A lysine on one helix of a bacterial helix-turn-helix domain protein offers a partner both a positive charge and a long hydrocarbon stem. The starting antibody Fv meets the charge with aspartates and the stem with a tryptophan. All structures and binding effects described here come from computation, not measurement.

Target: MLNEALRLMRVFHDMKQKELAEKLGISKSHLSEIESGKKVPTLALLNRYSEVFGIPVSSIMFFSENLNSGVKIEKARTFVSSKILALMKFIAERSGHTHAE

Starting antibody: VH: QVQLVQSGAEVKKPGASVKVSCKAFGYTFTSYDIHWVRQAPGQGLEWVGWISPRRDFIRYAQKFQGRVTMTRDTSISTAYMELSRLRSDDTAVYYCARTGGNDDDYFDSWGQGTMVTVSS VL: DIQMTQSPSSVSASVGDRVTIACQASQYISDYLNWYQQRPGKAPQLLIYAASNLHSGVPSRFSGSGSGTDFTLTINSLQPEDFATYYCQQDDEVPLTFGGGTKLEIK

A model of the two together, with the target as the first chain:
């Protein structure tokens, strides 16, 4: 779930893997392993994510833990970054629609 | 067909600046990154930097930080590289190159090269 | 920075020969390794991307293999137009770096 949350944060900000890898100070191969779930990021690397996106680590972890649970956005708004709330609203709107393939 | 056409050869004195242009044809200019690569006479290839026209994302190799500026004019599908405070070891052919993939930096199209000669 | 070590620096060979060129990265780069051909006085041209993928229009006598740190370009049945300089290049991380080149000369 953390890998999915981190990937969605990048995609939502319209950022290529090569661009994020450079901003994080890691290789593309390392970032790909994190986003696929093959490797777990260190706390130091999560702090780098926090700096790059302007989203606290606590909000990143909240998003990761609640990605598929449908947590109500109104309950979260007082303790979660506005950027994460926007992501959660986006996902909630897609989850409220019929699935298309 | 994809084509990158560069400006002509330049002869400069030490301390001057040079600005090389790279005009793109045959593709959507803002969909692909442009890289600059140089080659000193008889030497190998050296990466100078990268500019992403779509995101205005720019990165330079450390040895060129403070001396190189990469810009673009999307209205005429043209990328530019300016190198300042030239010295004799900047004598090289300068290439622009386009990436072939979204997250990949393999160069599937290259300009013809611009010879920059720095001599006193 | 990732150093790319290319060997040999030059090779003498005849038309019809098979040539193998090696490229070694100073760290793991997955398959983020590309090969270029440069004829004298010309810009480089892409041969192989992502270690083993043949670029459009490149003859099938060219092939690439390897992953991680050790990569190989193979040219089967050399043709007169293949006498050129060959470069490997990593694109796993910035700054992008090239091997020192392998000059392939007619014997």

Antibody residues carry the prefix H: (heavy) or L: (light) and are numbered sequentially along each chain. Target residues, such as that lysine, Lys18, have no prefix.

Trial 1 changes H:arginine 55 to histidine and L:aspartate 91 to tryptophan. The arginine bonds to the Asp14 backbone and pairs with Glu19, while the aspartate pairs with Lys28. The combination is predicted to be harmless but no help, so the start remains the running best. Both salt bridges go, perhaps offset by the new rings lying against Asp14 and Lys28.

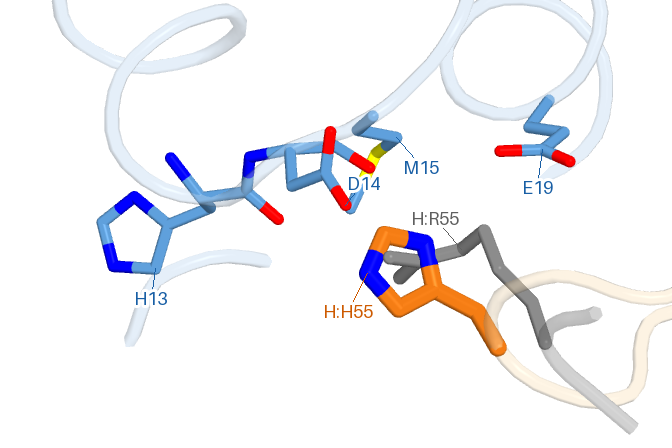
H:arginine 55 to histidine near Asp14 and Glu19, with the old side chain gray, the new one orange and target residues blue. Dashes in these pictures mark polar contacts in a single prediction; a bond that most other predictions lack is treated as absent in the text.

Trial 2 changes H:asparagine 102 to glycine and H:aspartate 104 to leucine. The former rests on Lys16 and bonds to it through its backbone; the latter grazes Lys18 and Lys28. Predicted binding is about unchanged, and neither is kept. Both new residues merely brush the target, suggesting that the old side chains contribute little.

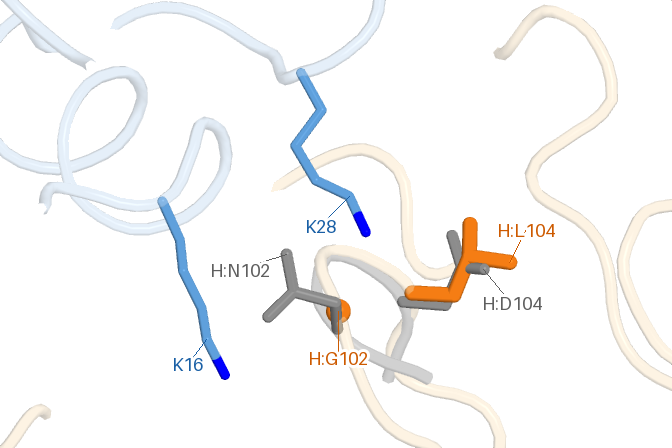
H:asparagine 102 to glycine and H:aspartate 104 to leucine, with Lys16 and Lys28.

Trial 3 changes H:aspartate 104 to glutamate, L:serine 30 to asparagine and L:aspartate 92 to serine. Only L:Asp92 is closely engaged, hydrogen-bonding to Lys28 and Ser29. This variant is expected to be a weaker binder and is dropped. Its placement is uncertain, so disruption of those bonds is only a guess.

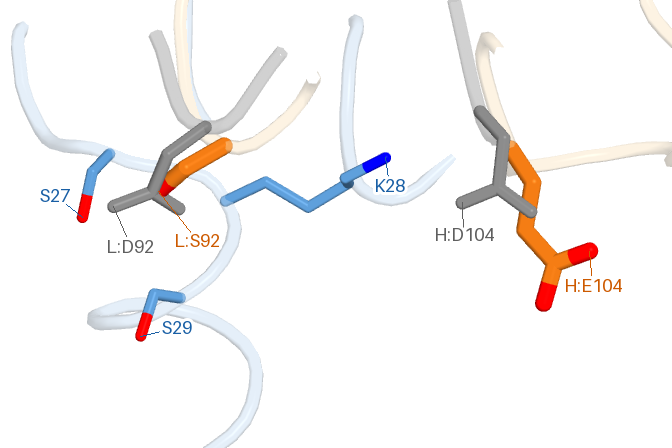
L:aspartate 92 to serine and H:aspartate 104 to glutamate, with Lys28 and Ser29.

Trial 4 combines H:aspartate 103 to proline with H:aspartate 104 to leucine. Unlike its peripheral neighbor, H:Asp103 bonds to Lys28 and the backbones of Gln17 and Lys18. The pair is predicted to be very harmful and is discarded. No reliable structure emerges, but the leucine is tolerated in trial 2, which points to proline and its lack of hydrogen-bonding side-chain groups.

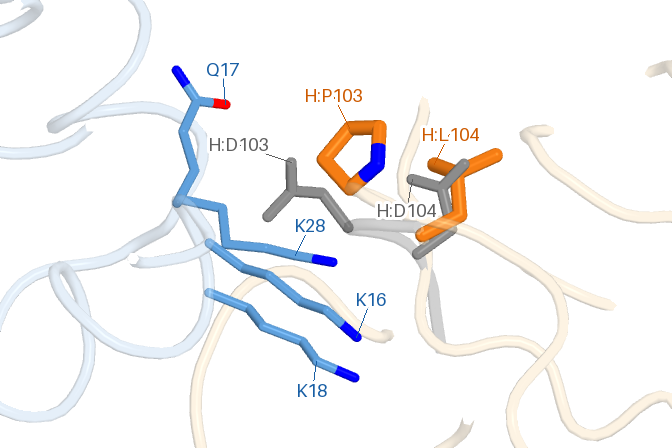
H:aspartate 103 to proline and H:aspartate 104 to leucine, with Gln17, Lys18 and Lys28.

Trial 5 changes H:aspartate 105 to glutamate and L:aspartate 92 to glutamine, altering a salt-bridge partner of Lys18 and a hydrogen-bond partner of Lys28 and Ser29. A much weaker binder is expected, and the start stands. The contacts cannot be assigned, but keeping the charge at H:105 appears insufficient.

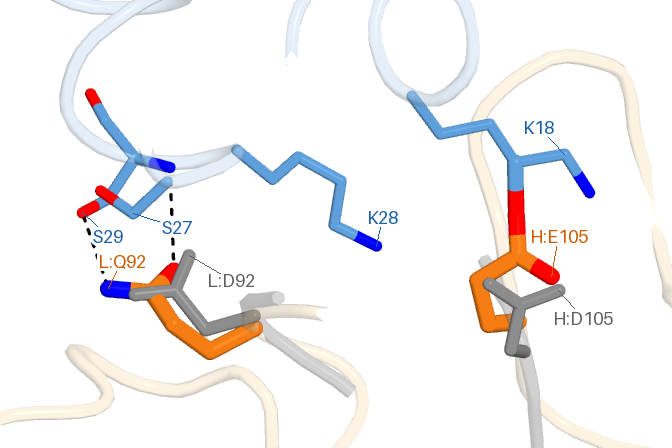
L:aspartate 92 to glutamine and H:aspartate 105 to glutamate, with Lys18 and Ser29.

Trial 6 alters the same contacts through H:aspartate 105 to tyrosine and L:aspartate 92 to glutamine. These too are predicted to be very harmful and are rejected. Without a trustworthy structure, either the lost charge beside Lys18 or the shared glutamine could be responsible.

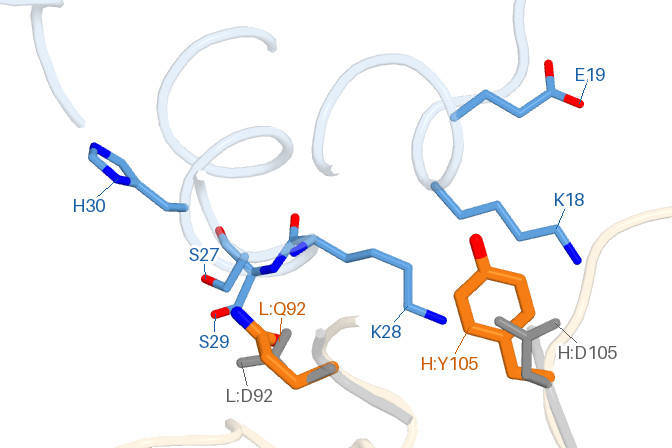
L:aspartate 92 to glutamine and H:aspartate 105 to tyrosine, overlaid on the earlier design's pose near Lys18 and Ser29.

Trial 7 changes H:arginine 59 to lysine, H:aspartate 103 to tyrosine and L:aspartate 91 to valine. Their main partners are Glu22, the Gln17–Lys18 backbone and Lys28, respectively. The variant is expected to be a far weaker binder, leaving the start in place. It cannot be positioned reliably, possibly because three polar anchors change at once.

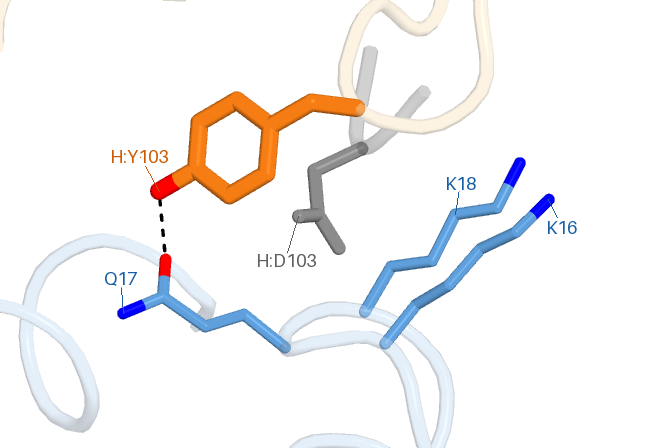
H:aspartate 103 to tyrosine, with Lys16, Gln17 and Lys18.

Trial 8 changes H:threonine 99 to aspartate and L:glutamate 93 to lysine. The threonine skims Lys18, and the glutamate lies against Ser27. The replacements are predicted to be helpful and enter the running best. H:Asp99 adds a salt bridge to Lys18, while L:Lys93 covers Ile26 as well as Ser27; either may account for the gain.

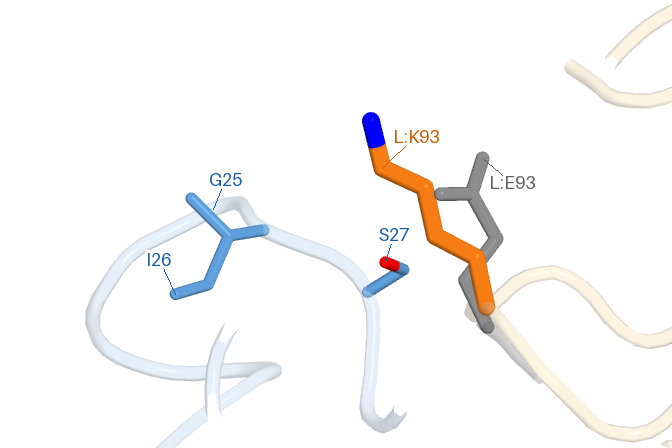
L:glutamate 93 to lysine, with Ile26 and Ser27.

Trial 9 changes H:asparagine 102 to glycine and L:leucine 96 to tryptophan. The asparagine's backbone bonds to Lys16, whereas the leucine has no lasting contact. A stronger binder is expected, and both are carried forward. Glycine retains the bond, tryptophan just reaches Lys28, and H:Arg59 no longer sits near Lys23. Reduced repulsion may help, though the contacts explain little.

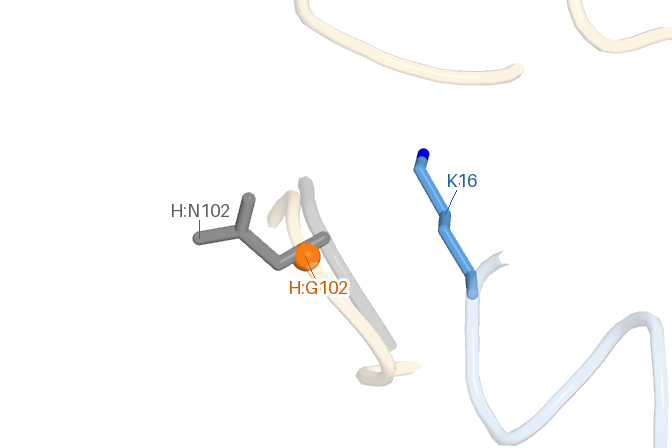
H:asparagine 102 to glycine, beside Lys16.

Trial 10 changes H:glycine 101 to proline and H:tyrosine 106 to proline, where neither original steadily touches the target. The prolines are predicted to be harmful and are dropped. Backbone bonding shifts from Lys16 to Lys18, which loses its salt bridges with H:Asp33 and H:Asp105. Stiffening probably reshapes the loop.

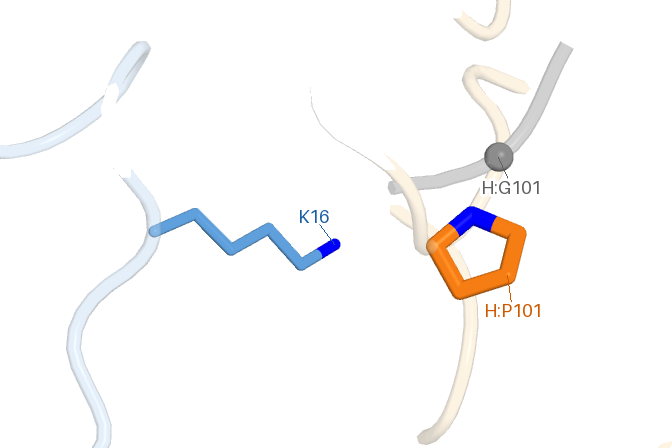
H:glycine 101 to proline, beside Lys16.

Trial 11 changes H:aspartate 99 to valine, L:tyrosine 32 to histidine and L:lysine 93 to glutamate. The aspartate pairs with Lys18, the tyrosine covers Lys28 and Ser29, and the lysine covers Ile26 and Ser27. Expected to be a much weaker binder, the variant is set aside. Histidine bonds to Ser29, but the Lys18 bridge, the Ile26 contact and the polar bonds of H:Arg55 vanish, probably outweighing it.

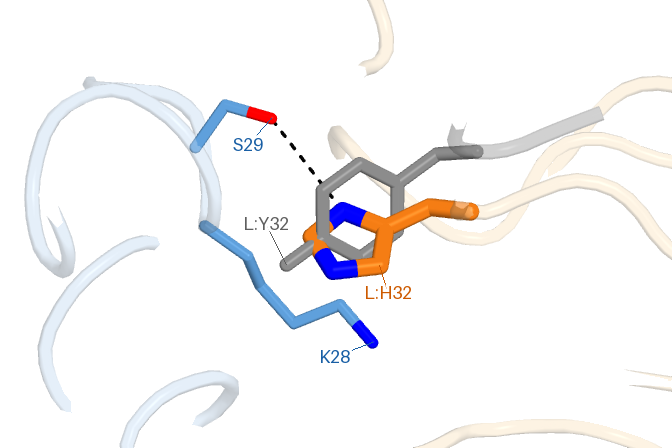
L:tyrosine 32 to histidine, with Lys28 and Ser29.

Trial 12 changes L:lysine 93 to glutamate, beside Ile26 and Ser27, and L:valine 94 to isoleucine, against Glu22. The pair is predicted to be harmful and is not kept. Isoleucine still meets Glu22, but the Ile26 contact again disappears, hinting that the lysine matters.

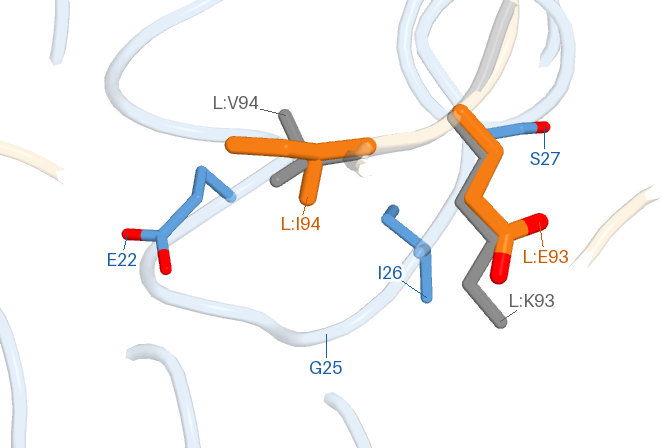
L:lysine 93 to glutamate and L:valine 94 to isoleucine, with Glu22, Ile26 and Ser27.

Trial 13 changes H:phenylalanine 57 to tyrosine and L:aspartate 91 to glutamine. The ring lies across Glu19, Glu22 and Lys23; the aspartate pairs with Lys28. A far weaker binder is expected, so the running best stays. Tyrosine hydrogen-bonds to Glu19 and Glu22, and glutamine to Lys28, but neutral bonds may compensate poorly for the lost salt bridge.

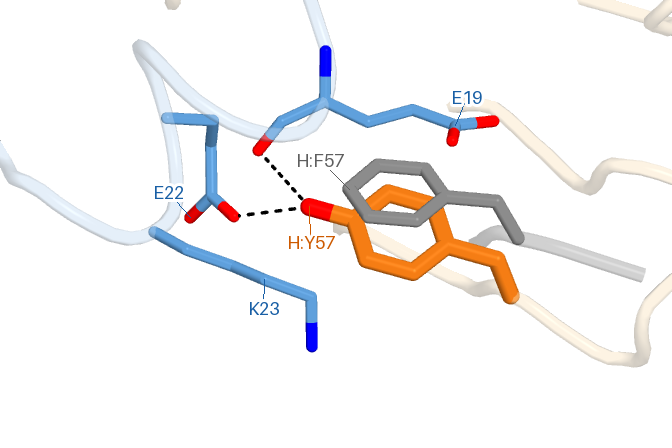
H:phenylalanine 57 to tyrosine, with Glu19, Glu22 and Lys23.

Trial 14 changes H:arginine 55 to leucine and L:aspartate 92 to glutamine. The arginine engages Asp14 and Glu19, the aspartate Lys28 and Ser29. Together the replacements are predicted to be very harmful and are discarded. Glutamine preserves the hydrogen bonds while leucine loses touch with the target, making the missing arginine a plausible cause, although every variant with this glutamine fares poorly.

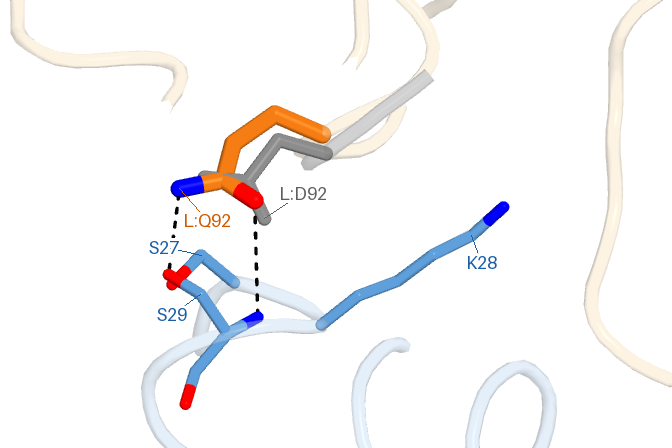
L:aspartate 92 to glutamine, with Ser27, Lys28 and Ser29.

Trial 15 changes H:serine 52 to arginine, H:arginine 55 to lysine and H:phenylalanine 57 to arginine. All three originals meet Glu19: the serine faintly, the arginine by a salt bridge, the ring by packing. The set is predicted to be helpful and joins the running best. Both new arginines pair with Glu19, and H:Arg57 bonds to the His13 and Asp14 backbones, apparently taking over as H:Lys55 recedes. New bridges from H:Asp99 to Lys16 and H:Asp103 to Arg10 may help offset placing H:Arg52 near Lys16 and Lys18.

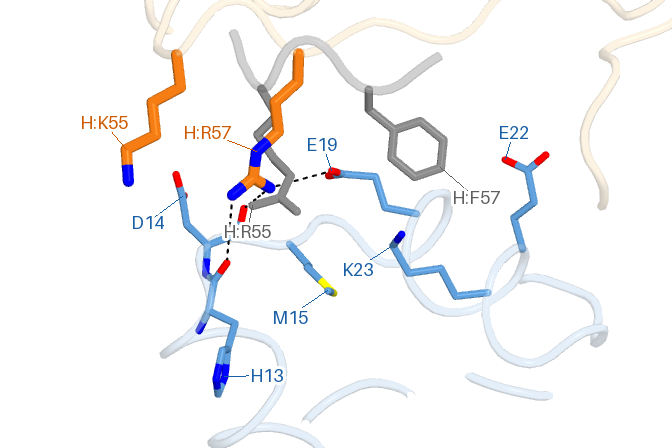
H:phenylalanine 57 to arginine and H:arginine 55 to lysine, with His13, Asp14 and Glu19.

Trial 16 changes L:tyrosine 32 to asparagine and L:aspartate 92 to serine, both at contacts with Lys28 and Ser29. The result is expected to be a weaker binder and is dropped. Both new residues bond to Ser29, and L:Tyr28 reaches Glu33, but losing the ring's packing and a bond to the Ser29 backbone seems to cost more.

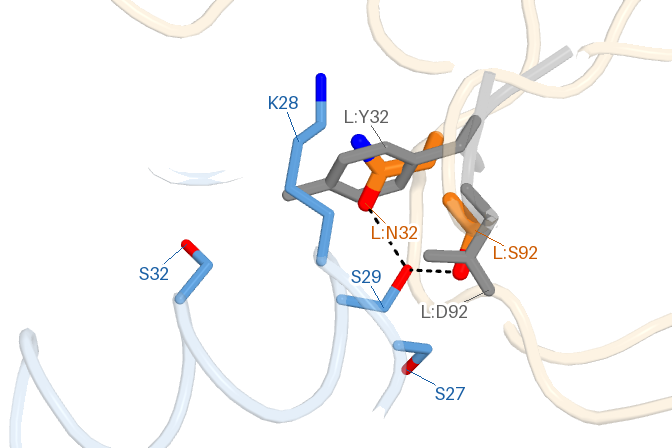
L:aspartate 92 to serine and L:tyrosine 32 to asparagine, with Lys28 and Ser29.

Trial 17 changes H:tryptophan 50 to leucine and L:aspartate 92 to asparagine. The tryptophan supports Lys18 and Glu19; the aspartate bonds to Lys28 and Ser29. The pair is predicted to be very harmful and is rejected. Asparagine keeps those bonds, but leucine makes no lasting contact and H:Asp33 loses its bridge to Lys16, so the absent ring is the likelier cause.

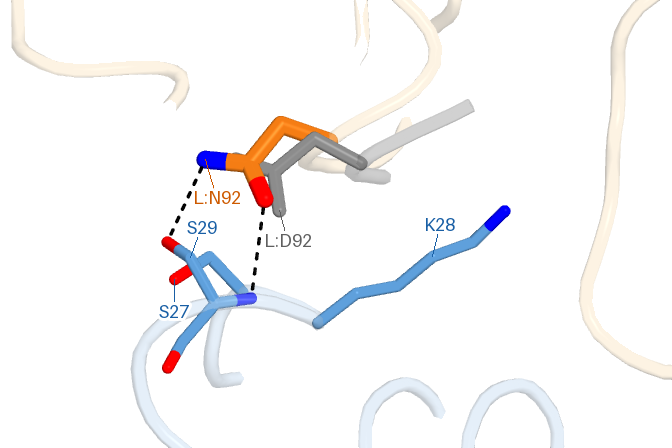
L:aspartate 92 to asparagine, with Ser27, Lys28 and Ser29.

The overall best design combines the replacements of trials 8, 9 and 15. Its interface is modelled with confidence, and it is expected to be a much stronger binder than the start.

Final antibody: VH: QVQLVQSGAEVKKPGASVKVSCKAFGYTFTSYDIHWVRQAPGQGLEWVGWIRPRKDRIRYAQKFQGRVTMTRDTSISTAYMELSRLRSDDTAVYYCARDGGGDDDYFDSWGQGTMVTVSS VL: DIQMTQSPSSVSASVGDRVTIACQASQYISDYLNWYQQRPGKAPQLLIYAASNLHSGVPSRFSGSGSGTDFTLTINSLQPEDFATYYCQQDDKVPWTFGGGTKLEIK

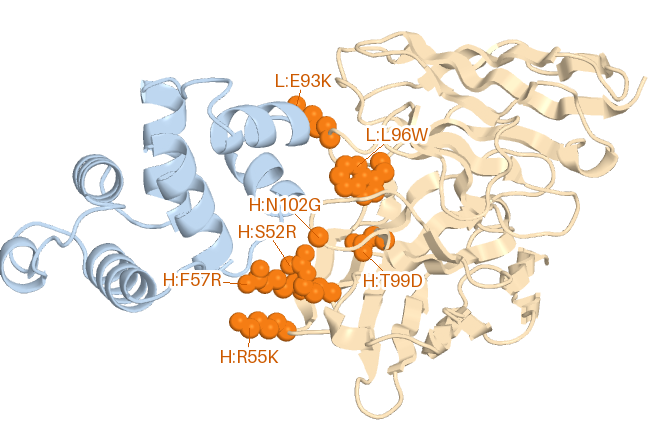
The final complex, with the target pale blue, the antibody pale orange and side chains that differ from the start as orange spheres.

The predictions favor a binder that answers each charged patch of this target. Lys16, Lys18 and Lys28 call for aspartates at H:33, H:99, H:105 and L:91, with others at H:103 and L:92 bonding to the target backbone. Asp14, Glu19 and Glu22 call for arginines, here at H:52, H:54, H:57 and H:59. Large aromatic rings at H:50, L:32 and L:96 suit the lysine stems, and lysine appears preferable to glutamate at L:93.

The predictions disfavor prolines in the heavy chain's third binding loop, smaller replacements for those rings, and removal of a salt bridge without compensating contacts. Because every trial changes several residues, each single-position preference remains an inference.